Student: What is the target, and where does the binder sit on it?

Tutor: It is the hemolytic toxin Avt-1, possibly just one domain of it. The binder, a helical miniprotein, lies across surface loops bearing aromatic and positively charged side chains. All structures and binding effects here come from evaluating computer models, not from measurements.

Student: Here is the target sequence: MAYVEKLVQETDAGRCVGIQIINNTRDMTLENPRTYCFSGSAMIDPVPQIPPGSSESFLFKKTSYTARGSVGVLSYESAAFTLAIMFSNPFDRFLYSIEFAIELFAGRTHFHNMERLYHYMYGHNPPYKCESFQKTMLTDDQDGQLEVTNQEIQVKATMSNKKKSIIKVQIEQGDRCPSDAAHSASLESTQN

And the starting binder: MTPEEYYDESQRLLEERAANAHDREKAKRLLAELDELQEEVHKVISPAEFQKFYRQRLEKSEQ

Which residues make up the site?

Tutor: The main ones on the target are Y65, F91, F94, L95, R15, R93 and K163. Mutations are always in the binder, and each variant is built on the running best and compared with it.

Student: What does Q38->E do? This helix 2 glutamine hydrogen-bonds to target R15 and rests against F94.

Tutor: Predicted affinity falls. The glutamate keeps F94 and forms salt bridges with target R93 and K163, but gives up R15. A charge may be costly beside an aromatic ring, and glutamate cannot donate hydrogen bonds as the amide can.

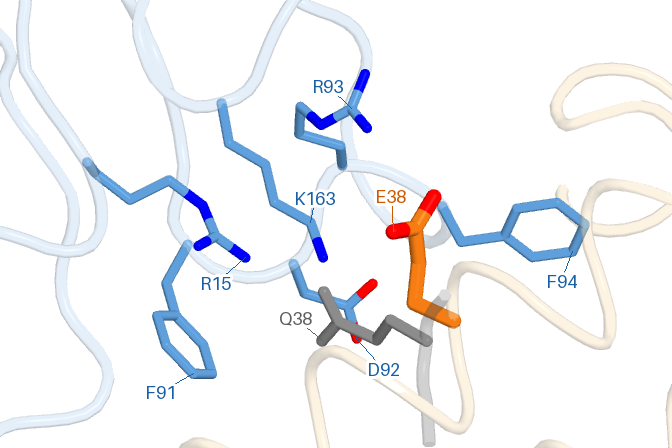
Q38->E near target R15, R93, F94 and K163, with the old side chain gray, the new one orange and target residues blue. The close-ups each come from a single predicted structure, whose polar contacts are dashed; only those that persist from model to model count as bonds in the text.

Student: And H42->V, further along helix 2? The histidine touches target F94 and hydrogen-bonds to D141.

Tutor: That ranks worse. Valine still meets F94 but loses the hydrogen bond, and is probably too short to compensate with extra packing.

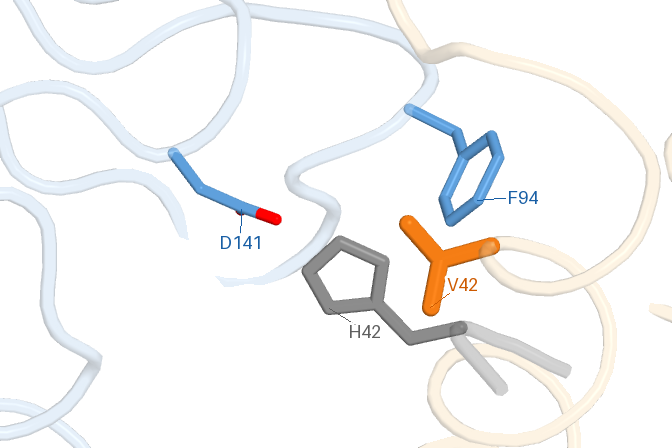
H42->V with target F94 and D141.

Student: In helix 1, Y6 hydrogen-bonds to target D92 and leans on F94. What about Y6->F?

Tutor: The calculation disfavors it. The ring stays on F94, but the D92 bond goes, as does binder R17's bond to the target Y65 backbone. The hydroxyl may help seat helix 1 in this design.

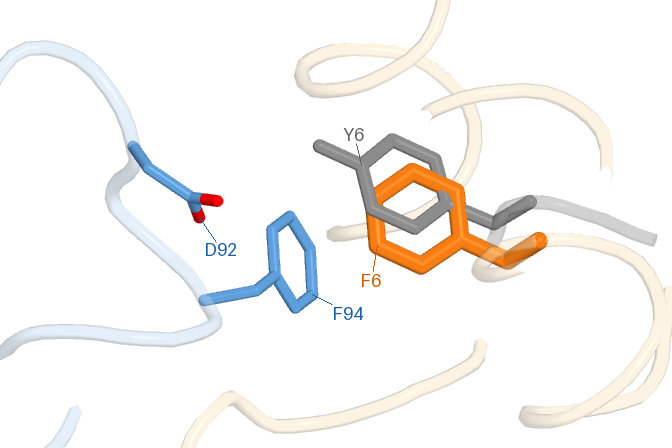
Y6->F with target D92 and F94.

Student: L14, also in helix 1, only grazes target A67. How does L14->A fare?

Tutor: It ranks far worse, and the model cannot place the binder reliably. So faint a contact doesn't explain that; perhaps the leucine supports the binder's own fold.

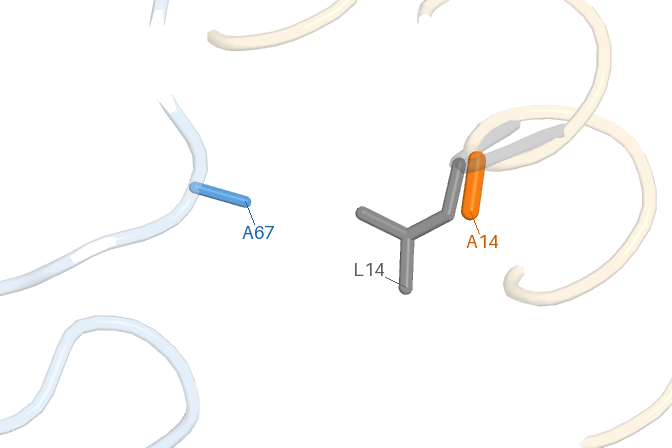
L14->A overlaid on the earlier pose, beside target A67.

Student: What about E39->D in helix 2, where the glutamate forms a salt bridge with target K163?

Tutor: Computed binding goes up sharply, making this the running best. Aspartate keeps the bridge. Binder A27 gains target Y65, binder D35 gains F91, and binder K28 moves from Y65 to S64, while binder Y6 loses its D92 bond. Helix 2 may settle differently, though the contacts don't fully explain so large a gain.

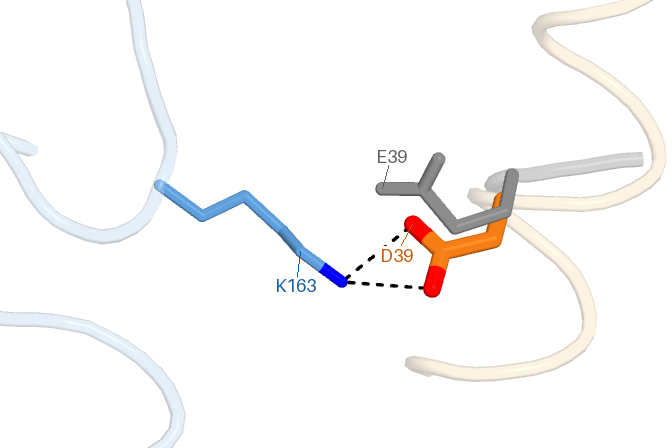
E39->D with target K163.

Student: Now a pair, D35->T and Q51->Y. D35 bridges target R15 and K163 and touches F91; Q51, in helix 3, hydrogen-bonds to the target F94 backbone.

Tutor: Together they are strongly disfavored by the calculation, with no dependable pose. Lost charge pairing or a bulky ring replacing the amide could be responsible, but the effects cannot be separated.

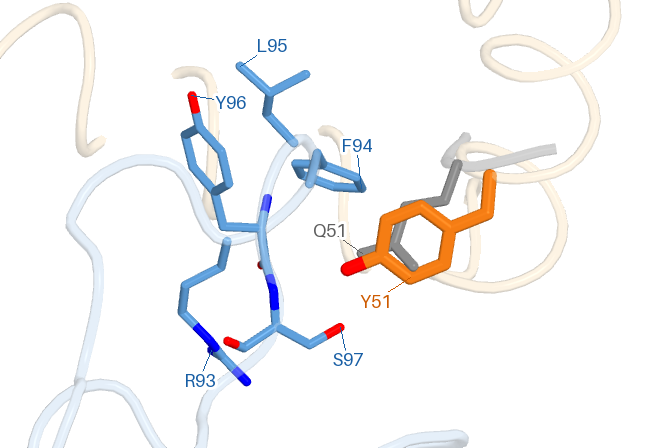
Q51->Y overlaid on the earlier pose, near target R93, F94 and L95.

Student: Back to H42, with its contacts to target F94 and D141. What does H42->L do?

Tutor: Predicted affinity rises, and the mutation joins D39 in the running best. Leucine lies against both target R93 and F94, and binder D39 gains a salt bridge to R93. It reaches further than valine and suits a helix better, which plausibly outweighs losing D141.

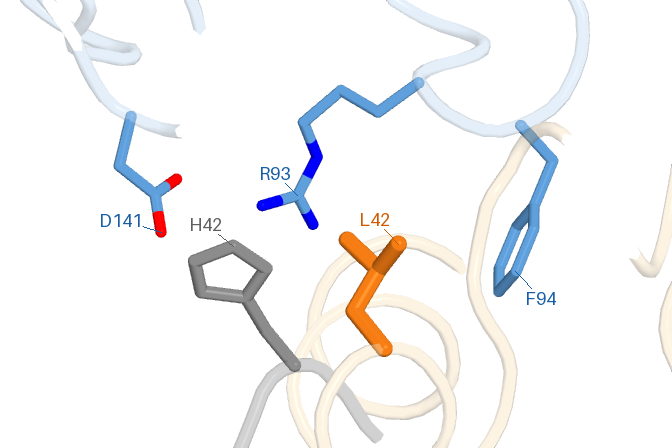
H42->L with target R93, F94 and D141.

Student: Y6 now just rests on target F94. What happens with Y6->R?

Tutor: It is predicted to destabilize the complex. Arginine finds no lasting partner. Binder S10 reaches F94 and a few other contacts appear, but binder I45, F50 and Q51 lose contacts with target F94 or L95. The tyrosine ring seems to help organize this hydrophobic cluster.

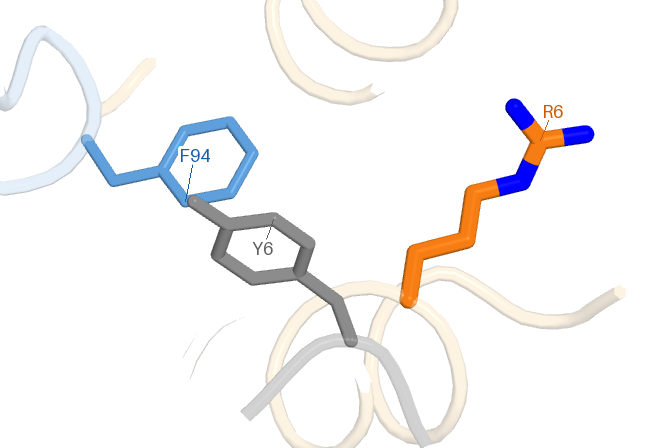
Y6->R with target F94.

Student: And K28->N in helix 2? The lysine pairs with target D12 and touches S64.

Tutor: The ranking hardly moves, so K28 stays. Asparagine instead sits against target Y65 and hydrogen-bonds to its backbone, apparently an even trade.

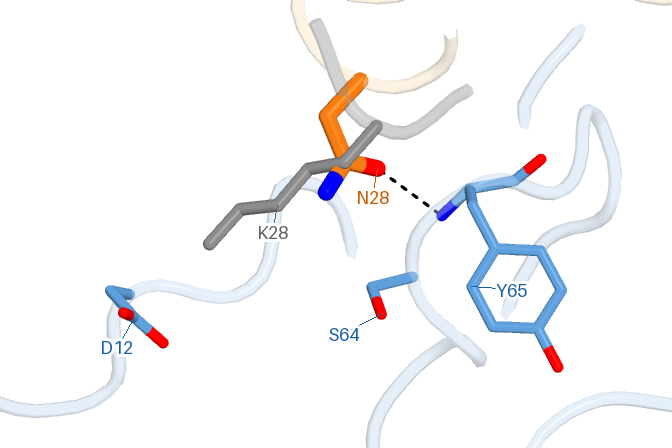
K28->N with target D12, S64 and Y65.

Student: R17, in helix 1, hydrogen-bonds to that same backbone. What about R17->H?

Tutor: Computed binding goes down. Histidine keeps the bond, but binder A27 loses target Y65, binder D35 loses F91, and binder K28 returns from S64 to Y65. The shorter side chain may require a less favorable seating to make that bond.

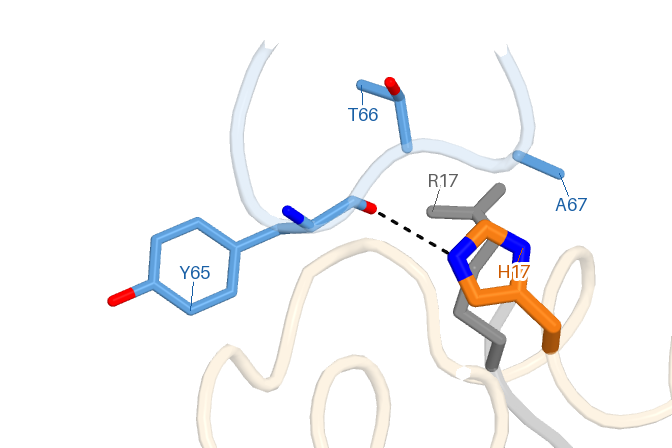
R17->H with target Y65, T66 and A67.

Student: What of Y6->G together with P47->M, in helix 3? Both original residues touch target F94.

Tutor: Predicted affinity falls steeply, and no trustworthy pose emerges. Glycine removes a ring and tends to loosen helices, while methionine replaces a compact, rigid residue. Either or both could disrupt the surface around F94.

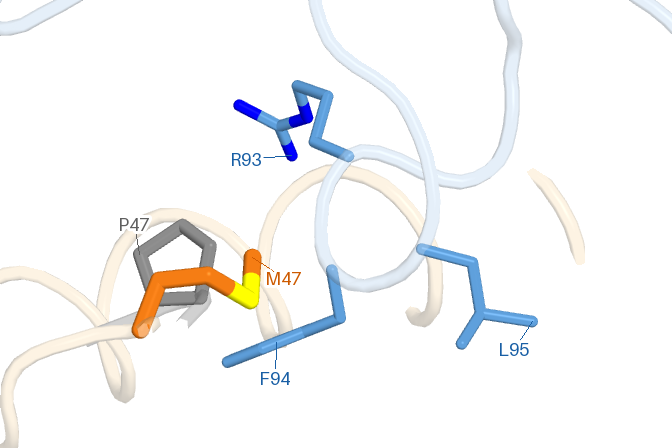
P47->M overlaid on the earlier pose, near target R93, F94 and L95.

Student: Next come L31->V and F50->Y. L31, in helix 2, contacts target Y65, T66, A67 and F91; F50, in helix 3, contacts F94 and L95.

Tutor: The pair is predicted to stabilize the complex, and both enter the running best. Valine keeps all but A67, tyrosine keeps both partners, and binder Q38 gains hydrogen bonds to the backbone of target F91 and R93. A smaller residue at 31 might let helix 2 sit closer, but neither mutation can be credited alone.

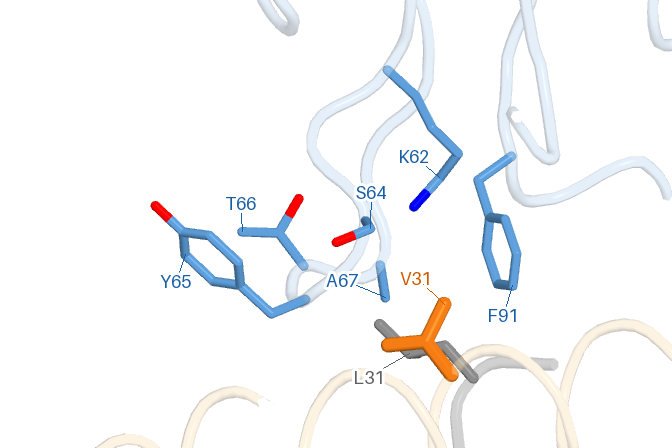
L31->V with target Y65, T66, A67 and F91.

Student: How about R24->S with D35->V, both in helix 2? R24 lies against target Y65 and hydrogen-bonds to it; D35 now bridges R15, R93 and K163 and touches F91.

Tutor: That ranks far worse, leaving the binder's placement uncertain. Serine offers Y65 little surface, and valine cannot pair with positive charges. Both variants replacing D35 fare badly, which suggests it matters, although each carries a second mutation.

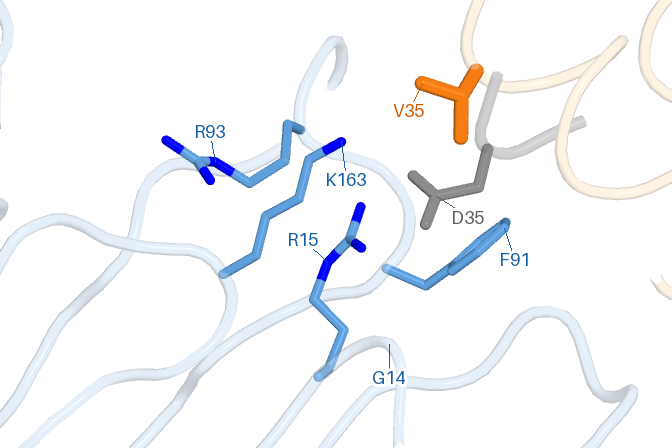
D35->V near target R15, F91, R93 and K163.

Student: D39 bridges target R93 and K163. What does D39->Q do?

Tutor: Predicted affinity is about level, and D39 is retained. Glutamine hydrogen-bonds to K163, while binder Q38 picks up target D92, and binder D35 and Q38 each lose an interaction with R93. Charge at 39 therefore looks optional here. Since glutamine is as long as glutamate, shortness alone is also a doubtful explanation for aspartate's earlier gain.

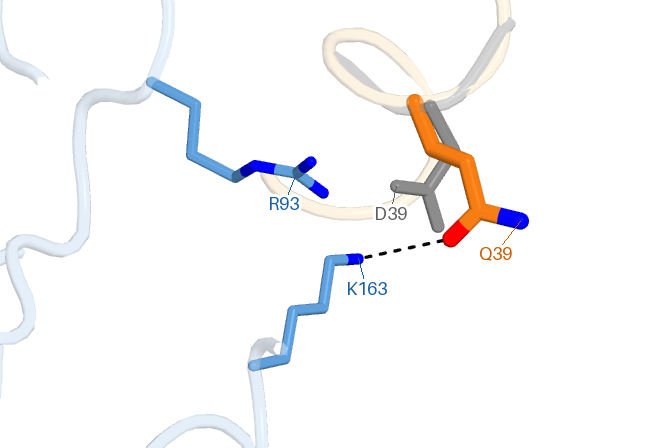
D39->Q with target R93 and K163.

Student: And R24->Y, replacing the arginine that touches and hydrogen-bonds to target Y65?

Tutor: The calculation has no clear preference, so R24 remains. Tyrosine keeps the packing without the hydrogen bond, suggesting that a broad surface against Y65 is enough.

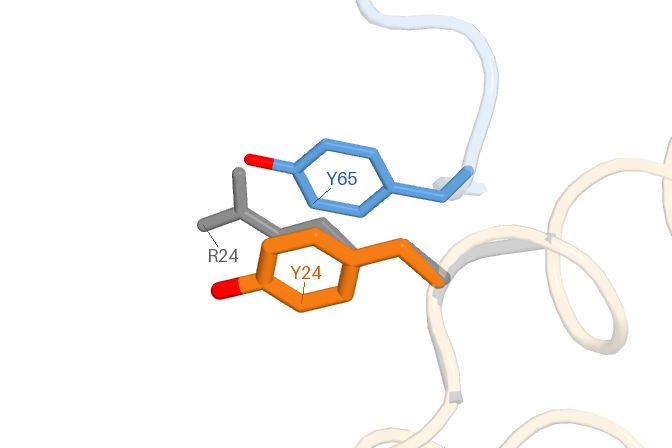
R24->Y with target Y65.

Student: L42 lies against target R93 and F94. What about L42->P?

Tutor: Computed binding goes down. Proline retains only F94. Binder D35 loses its bridge to R93, and binder Q38 exchanges its two backbone hydrogen bonds for packing against target F91 and D92. Proline is short and lacks a backbone NH, so it probably distorts this end of helix 2.

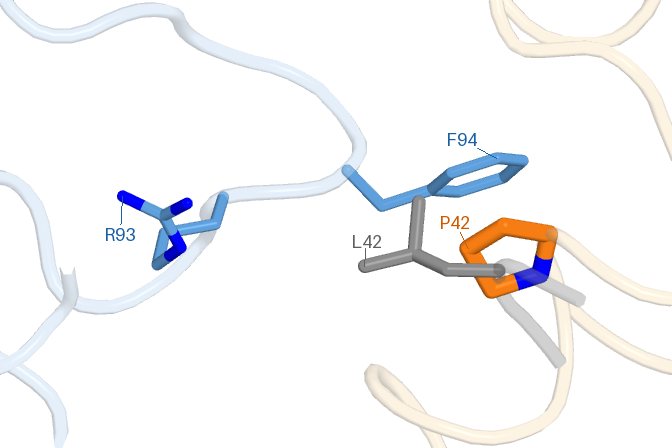
L42->P with target R93 and F94.

Student: I45, in the loop after helix 2, touches target F94. How does I45->V fare?

Tutor: It ranks about the same, and I45 is kept. Valine still reaches F94, so the extra carbon seems to add little.

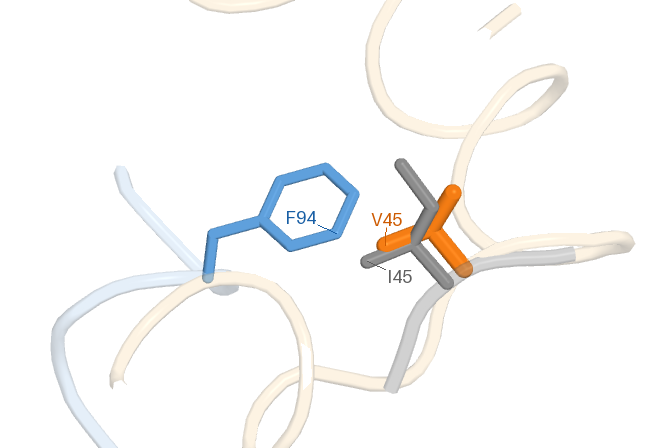
I45->V with target F94.

Student: What about Y6->R combined with Y50->H? Both tyrosines contact target F94, and Y50 also contacts L95.

Tutor: Predicted affinity drops sharply. Arginine again has no steady partner, and histidine only brushes F94. Binder S10 gains F94, but binder L42 and I45 lose it, and binder V31 loses target Y65. Y6->R alone ranks worse by less, so the smaller, more polar histidine may add to the damage, though that comparison uses an earlier design.

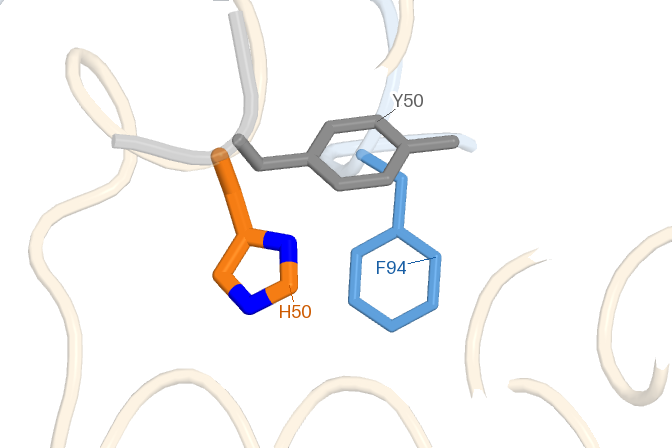
Y50->H beside target F94, with the earlier binder overlaid on the new pose.

Student: Which design is best overall?

Tutor: The one carrying L31->V, E39->D, H42->L and F50->Y. It ranks far better than the start, and its modelled interface is confident.

Its sequence is: MTPEEYYDESQRLLEERAANAHDREKAKRLVAELDELQDEVLKVISPAEYQKFYRQRLEKSEQ

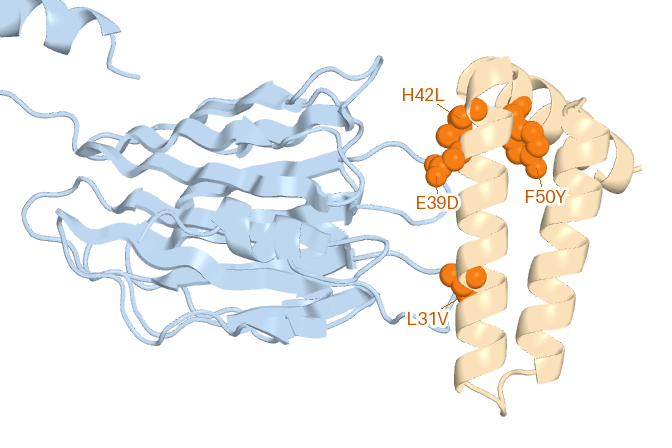
The final complex, with the target pale blue, the binder pale orange and side chains differing from the start as orange spheres.

Student: So what does this target want from a binder?

Tutor: The predictions favor a hydrophobic cradle around target F94 and L95, built from binder Y6, V41, L42, I45, P47, Y50 and Y54. They prefer tyrosine at 6, a large aromatic ring at 50 and leucine at 42, while valine also serves at 45.

Facing target R15, R93 and K163, they favor keeping binder D35, with aspartate or glutamine at 39 and a neutral glutamine at 38 that can hydrogen-bond to the loop backbone. Around target Y65 and F91, they favor arginine at binder position 17, a large side chain at 24, and aliphatic residues at 31 and 34; position 28 accepts lysine or asparagine.

They argue against arginine at 6, glutamate at 38, valine or proline at 42, and trimming L14, even though it hardly meets the target. Removing D35 also looks risky, on evidence from paired mutations only.